Client: The target is sulfur carrier protein ThiS from Anaerovibrio: MEGCAVIINGVQEAAEGKSVAQVLQEKGIDLSNVAVERNGEIVPKRQYDSVILTAEDRLEIVSFVGGG

The starting antibody Fv, numbered sequentially along each chain, is: VH: EVQLLESGGGLVQPGGSLRLSCAASGFEIIEYRMSWVRQAPGKGLEWVSSITALRGRTYYADSVKGRFTISRDNSKNTLYLQMNSLRAEDTAVYYCARINTNYDYSDDESNVWGQGTTVTVSS VL: QAVLTQPASLSASPGASASLTCTLRSGISVGSYSIYWYQQKPGSPPQYLLRYYSDSIKQQGSGVPSRFSGSKDASANAGILLISGLQSEDEADYYCMIKPGNSYVFGGGTKLTVL

A model of the two together, with the target as the first chain:
């Protein structure tokens, strides 16, 4: 099953081959107030366009509520 | 330069406890998944435990669940492995590792391992 | 049954090629995983060589010569590490690894002898 198996915030989604930036854009998420963790590691914002998801990937998208 | 330095290994009796430390320099451990990997004498590599970056979620190999606890002190940039109820089969060199970055274009080192610290469980 | 199976040993001549296999057990597909490869020499920690998911999604470790390359054999359900132009310093133990879920799983390792 191509395009399946990427886990995003615990939910399986068809995101294989998409960049982190594409996933965020499709979800309507404001990039200024998030952090993204891929397989337990922070993805630097400068790399959102270049990190391409694979079927094994687990993404955690964490939104910040002003504070920092 | 990016480095990991383990300490706290030694000789311990079965049923005993030991705490390993891993001092990191050149990067912030809160930003990476950090892991312990062990290697018994003459044997292959065995993943033991990991702690995730931001959320600090912990994961363990079945062989150590309930006996080992991974933790970190971000202010000291140090990773720990608390080992309780030690058994002879826990005898190994224990490596602290930043195993992969998952970045296709990262200039970060994708593989940073310490020199290892030896744990011997023997009566 | 082990998750990853590697042959225990392999021998090849200097200048030849060695093909090291890493076979996934039935029920998990090599197509779903990046295969990570590590080299370990006696008395040293493992050194990362490369990651292979597909020809378009792969990474060579820093300073790792291009004569080391990864591939997959889907019909054998295996990752492959190819070492061409073998040199005596390539004599080492080689481990594969995958990341199922939140775990890491290593193969048992292959001892490569260069004769």
């Amino acid at each position: 099953m191509e395009g399946c198996a990427v886990i995003i915030n615990g939910v399986q989604e068809a995101a294989e081959g998409k960049s982190v930036a594409q996933v965020l854009q499709e979800k309507g998420i404001d990039l200024s107030n998030v952090a993204v963790e891929r397989n337990g590691e922070i993805v630097p914002k400068r790399q959102y366009d270049s990190v391409i998801l694979t079927a094994e990937d687990r993404l955690e998208i964490v939104s910040f509520v002003g504070g920092g | 330069e990016v480095q990991l330095l383990e300490s706290g290994g030694g000789l311990v009796q079965p049923g005993g406890s030991l705490r390993l430390s891993c001092a990191a320099s050149g990067f912030e451990i809160i930003e990476y998944r950090m892991s312990w990997v062990r290697q018994a004498p003459g044997k292959g590599l065995e993943w033991v435990s990991s702690i995730t970056a931001l959320r600090g979620r912990t994961y363990y190999a079945d062989s150590v669940k309930g006996r080992f606890t991974i933790s970190r002190d971000n202010s000291k940039n140090t990773l720990y492995l608390q080992m309780n109820s030690l058994r002879a089969e826990d005898t190994a060199v224990y490596y602290c590792a930043r195993i992969n970055t998952n970045y296709d274009y990262s200039d970060d080192e994708s593989n940073v391992w310490g020199q290892g610290t030896t744990v011997t469980v023997s009566s | 049954q082990a998750v990853l199976t590697q042959p225990a040993s392999l021998s090849a001549s200097p200048g030849a090629s060695a093909s090291l296999t890493c076979t996934l057990r039935s029920g998990i597909s090599v197509g779903s995983y990046s295969i990570y490869w590590y080299q370990q020499k006696p008395g040293s920690p493992p050194q990362y060589l490369l990651r292979y998911y597909s020809d378009s999604i792969k990474q060579q470790g820093s300073g790792v010569p291009s004569r080391f390359s990864g591939s997959k054999d889907a019909s054998a359900n295996a990752g492959i590490l190819l070492i061409s132009g073998l040199q005596s310093e390539d004599e080492a133990d080689y481990y594969c690894m995958i990341k199922p879920g939140n775990s890491y799983v290593f193969g048992g390792g292959t001892k490569l002898t260069v004769l």

Consultant: The structures are modeled, so every binding effect is a prediction rather than a measurement.

Client: What does VH R55N do?

Consultant: Predicted binding is essentially unchanged, so the starting design stays. This CDR-H2 arginine forms a salt bridge with target E60 and a backbone hydrogen bond to target E37. Asparagine only grazes E37, but the VH A53 backbone now bonds to that glutamate, perhaps compensating.

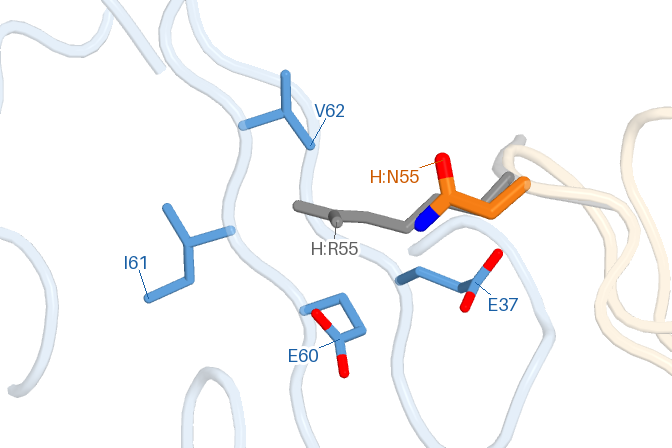
VH R55N, with the old side chain gray, the new one orange, and target E37, E60, I61 and V62 blue. Dashes in these pictures mark polar contacts in a single prediction; the text goes by what most predictions agree on, which may be fewer bonds.

Client: And VH R57N with VL Y53L?

Consultant: The pair is predicted to be harmful. VH R57 pairs with target E60, while VL Y53 hydrogen-bonds to target E16 and the A55 backbone. Losing that charge and hydroxyl could matter, but the mutant cannot be placed reliably.

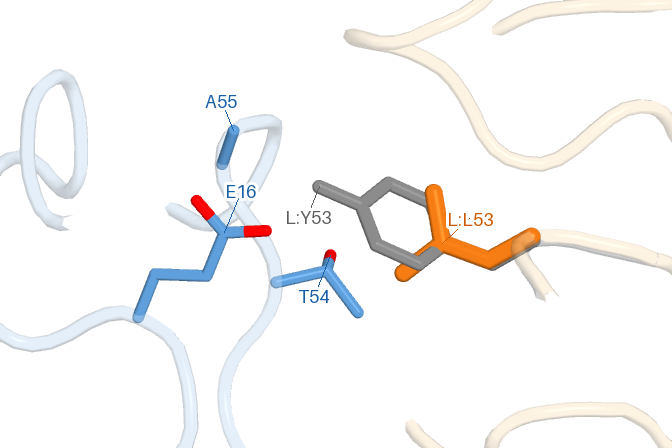
VL Y53L, overlaid on the earlier pose, with target E16, T54 and A55.

Client: How about VH R33H with VH L54D?

Consultant: Predicted binding is greatly reduced. Originally, VH R33 bonds backbone to backbone with target G40, and VH L54 rests against target I42 while its backbone bonds to E37. The mutant's pose is uncertain, though aspartate plausibly suits neither a hydrophobic neighbor nor an acidic one.

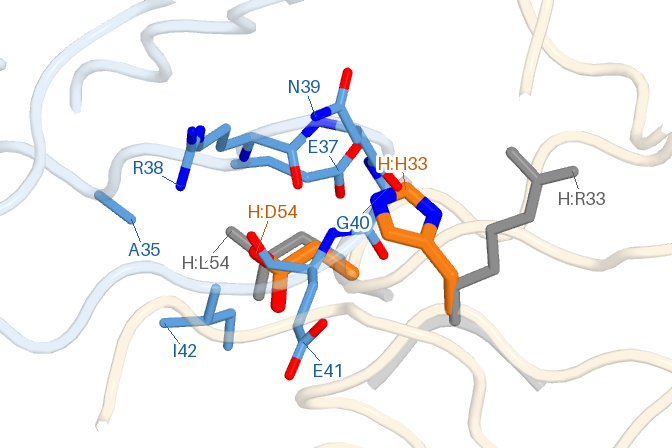
VH R33H and L54D, overlaid on the earlier pose, near target E37, G40 and I42.

Client: What if VH R55N comes with VH D104W?

Consultant: That is computed to be strongly unfavorable. VH R55's bridge to target E60 is removed, and D104 in CDR-H3, which brushes target R38, S50 and I52, becomes bulky and uncharged. No dependable pose emerges, but R55N alone is tolerated, which points to the tryptophan.

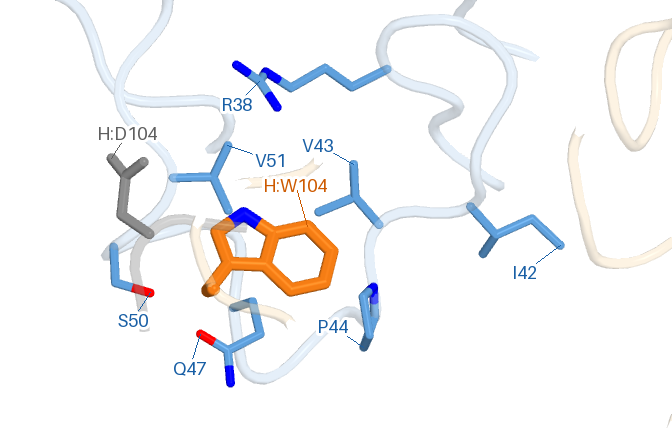
VH D104W near target R38, Q47 and S50.

Client: What about VH N102Y with VL K99R?

Consultant: Together they are predicted to be harmless, without enough benefit to be kept. VH position 102 trades contact with target R38 for packing along E41 to P44. VL position 99 goes from grazing target N39 and E56 to salt bridges with E56 and D57. VH Y105 loses its contact with target S50.

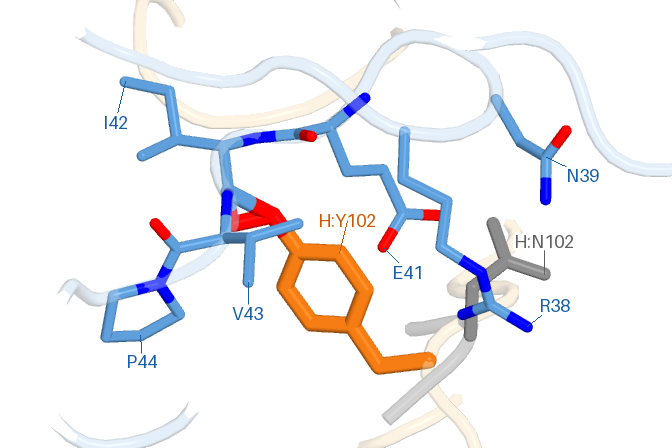
VH N102Y with target R38, E41, I42 and P44.

Client: And VH T101D?

Consultant: Predicted binding stays about level, and the starting design remains. This CDR-H3 backbone keeps its bond to target E41 and adds one to R38. Elsewhere, packing grows but VL S34 loses its hydrogen bonds to target E56, so the changes may cancel.

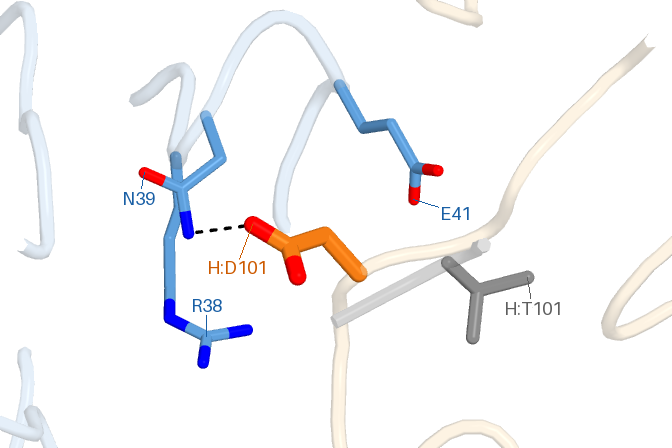
VH T101D with target R38, N39 and E41.

Client: What does VL K99R do alone?

Consultant: Predicted binding is improved, making this the best design so far. Where lysine in CDR-L3 hardly engages, arginine hydrogen-bonds to target N39 and forms salt bridges with E56 and D57. Its broad guanidinium group seems to suit this acidic loop, and VH N102Y apparently offsets the benefit in the earlier pair.

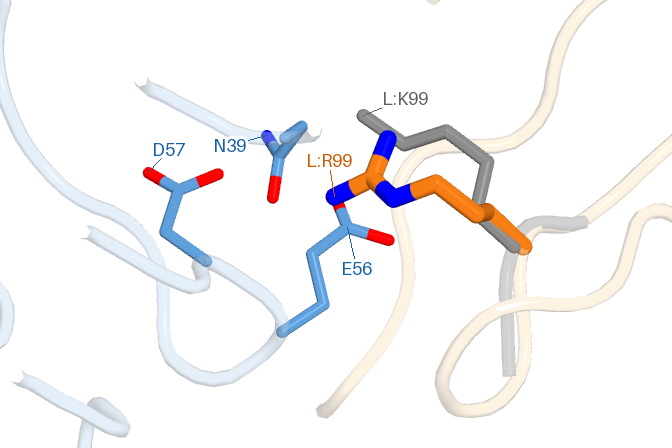
VL K99R with target N39, E56 and D57.

Client: What about adding VH E31Q and VH S110R?

Consultant: The pair is predicted to be helpful, and both carry forward. Q31 in CDR-H1 keeps glutamate's backbone bond and packing with target I42. R110 in CDR-H3 just reaches target E41, where serine has no steady contact. A more positive binder may suit this acidic surface, but neither substitution is isolated.

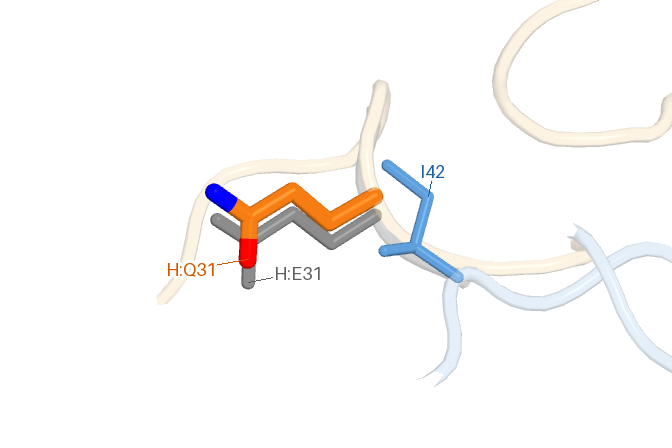
VH E31Q beside target I42.

Client: And VH T52M with VH Y105K?

Consultant: This mutant is computed to be favorable and becomes the best design so far. Methionine lies against target G40 as threonine does, while lysine gives up tyrosine's contact with target Q47. A backbone bond to target E37 shifts from VH R55 to VH A53, and VL N102 gains a hydrogen bond to target R58. The credit cannot be divided.

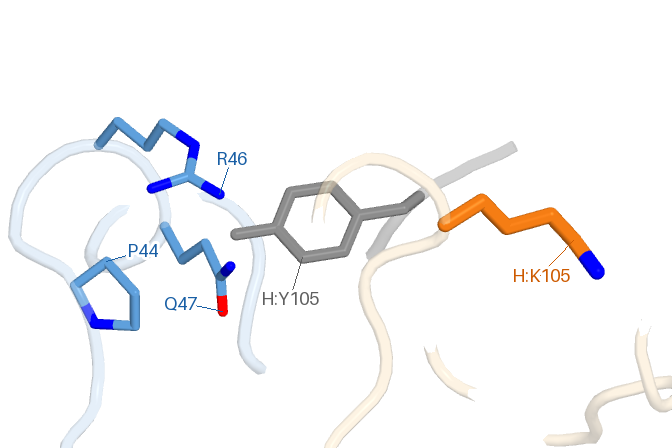
VH Y105K with target P44, R46 and Q47.

Client: What happens with VH M52T and VL S32G?

Consultant: Predicted binding is reduced. VH position 52 still meets target G40, and VL position 32 remains peripheral, near target E56. However, the bonds from VH A53 to target E37 and VL N102 to target R58 disappear. Methionine may support that arrangement, or glycine may loosen CDR-L1.

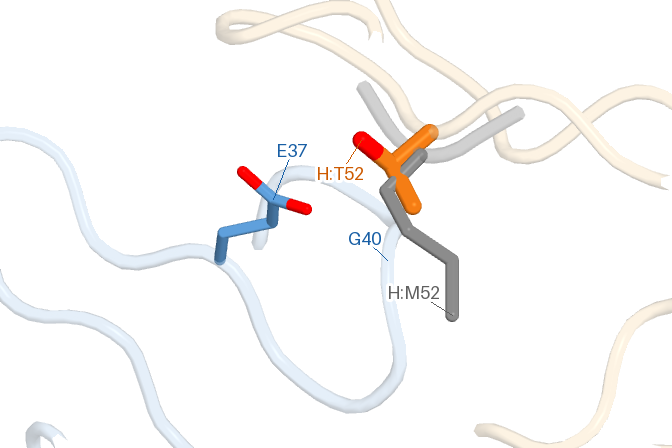
VH M52T with target E37 and G40.

Client: How does VL R99Y fare?

Consultant: It is predicted to be harmful. Tyrosine still contacts target N39 but loses arginine's salt bridge and hydrogen bond with target E56. A neutral ring seems a poorer match for this loop.

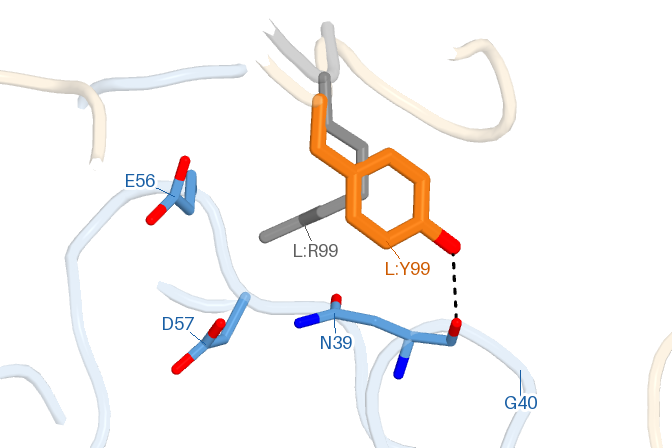
VL R99Y with target N39, E56 and D57.

Client: And VL Y33H?

Consultant: Predicted binding is about the same, so tyrosine stays. Either ring in CDR-L1 only skims target E56, probably leaving little at stake. VL N102 loses its bond to target R58 without evident cost.

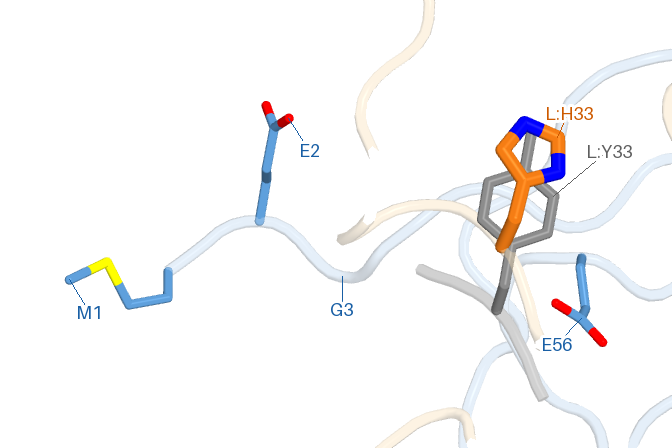
VL Y33H with target M1, E2, G3 and E56.

Client: What about VL Y53R?

Consultant: Predicted binding is improved, and this is now the best design so far. In the preceding design, this CDR-L2 tyrosine leans on target T54. Arginine instead forms a salt bridge with target E56, suggesting again that this loop favors positive partners.

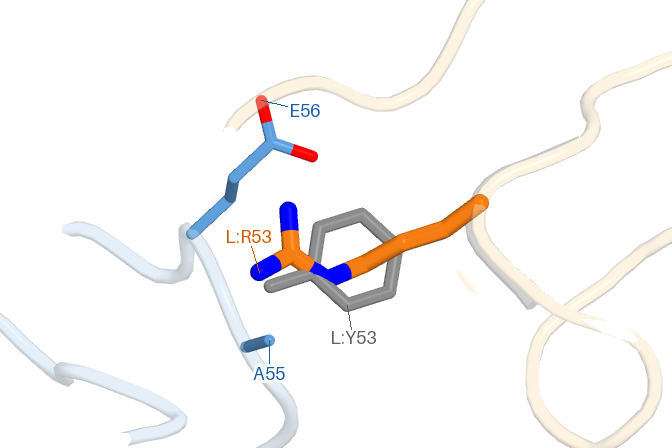
VL Y53R, with the old binder overlaid on the new pose, near target A55 and E56.

Client: What does VL N102E change?

Consultant: It is computed to be roughly neutral and is not kept. Asparagine in CDR-L3 has slight contact with target R58, whereas glutamate forms a salt bridge with it. The cost of stripping water from the charges may cancel their attraction.

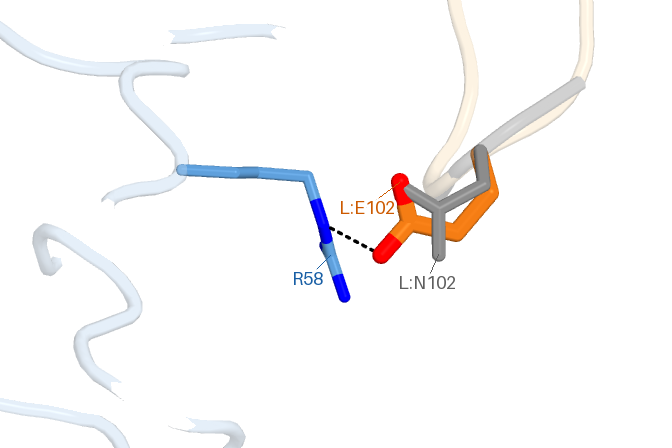
VL N102E beside target R58.

Client: And VL R53Y together with VL N102E?

Consultant: The combination is computed to be unfavorable. Glutamate again pairs with target R58, but tyrosine forfeits the bridge to target E56, and VH D104 loses its bridge to target R38. Since N102E alone is tolerated, the reversion is the likelier cause.

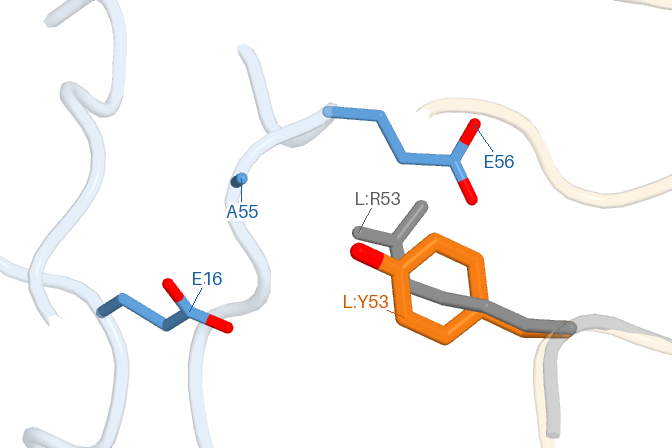
VL R53Y, with the old binder overlaid on the new pose, near target E16, A55 and E56.

Client: How about VH T101L with VL R53Y?

Consultant: Predicted binding is reduced. VH position 101 stays marginal, shifting from target N39 to E41. Tyrosine bonds to target E16 and the A55 backbone instead of pairing with E56, and CDR-H2 loses packing against target A35 and V62. The missing arginine probably matters, though leucine may contribute.

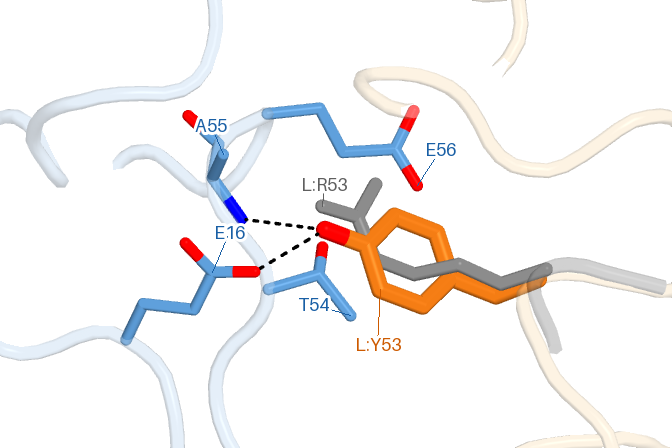
VL R53Y, with the old binder overlaid on the new pose, near target E16, T54, A55 and E56.

Client: Which design is best overall?

Consultant: The one carrying VH E31Q, T52M, Y105K and S110R with VL Y53R and K99R. Its predicted binding is greatly improved over the start, and its interface is modeled with confidence.

Its sequence is: VH: EVQLLESGGGLVQPGGSLRLSCAASGFEIIQYRMSWVRQAPGKGLEWVSSIMALRGRTYYADSVKGRFTISRDNSKNTLYLQMNSLRAEDTAVYYCARINTNYDKSDDERNVWGQGTTVTVSS VL: QAVLTQPASLSASPGASASLTCTLRSGISVGSYSIYWYQQKPGSPPQYLLRYRSDSIKQQGSGVPSRFSGSKDASANAGILLISGLQSEDEADYYCMIRPGNSYVFGGGTKLTVL

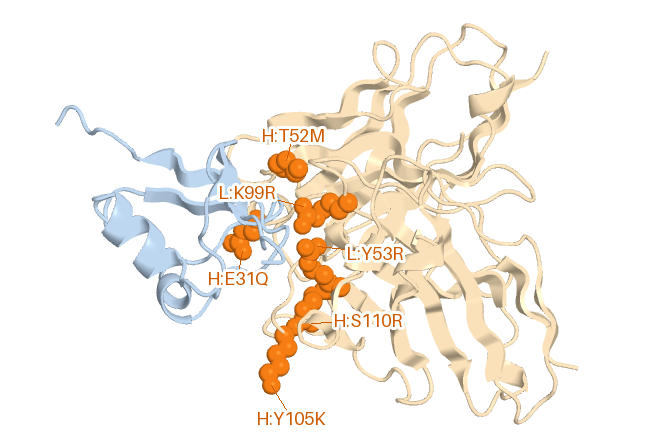
The final complex, with the target pale blue, the binder pale orange, and side chains that differ from the start as orange spheres.

Client: What does this target want from a binder?

Consultant: The predictions favor arginines facing its acidic residues. The clearest cases are VL R53, paired with target E56, and VL R99, which in the final model hydrogen-bonds to target N39 and the E56 backbone. VL S34 also bonds to E56. VH R55 and R57 pair with target E60, although position 55 tolerates asparagine.

The models also favor backbone hydrogen bonds from VH Q31, R33, A53 and L54 to target I42, G40 and E37, with hydrophobic VH L54 against target A35, I42 and V62. Target R38 is a positive exception, met by polar VH N102 and acidic VH D104.

They argue against tyrosine at VL 53 or 99 and, less certainly because the substitutions come in pairs, against an acid at VH 54 or a bulky aromatic at VH 104. An extra salt bridge, like the one to target R58, does not necessarily improve predicted binding.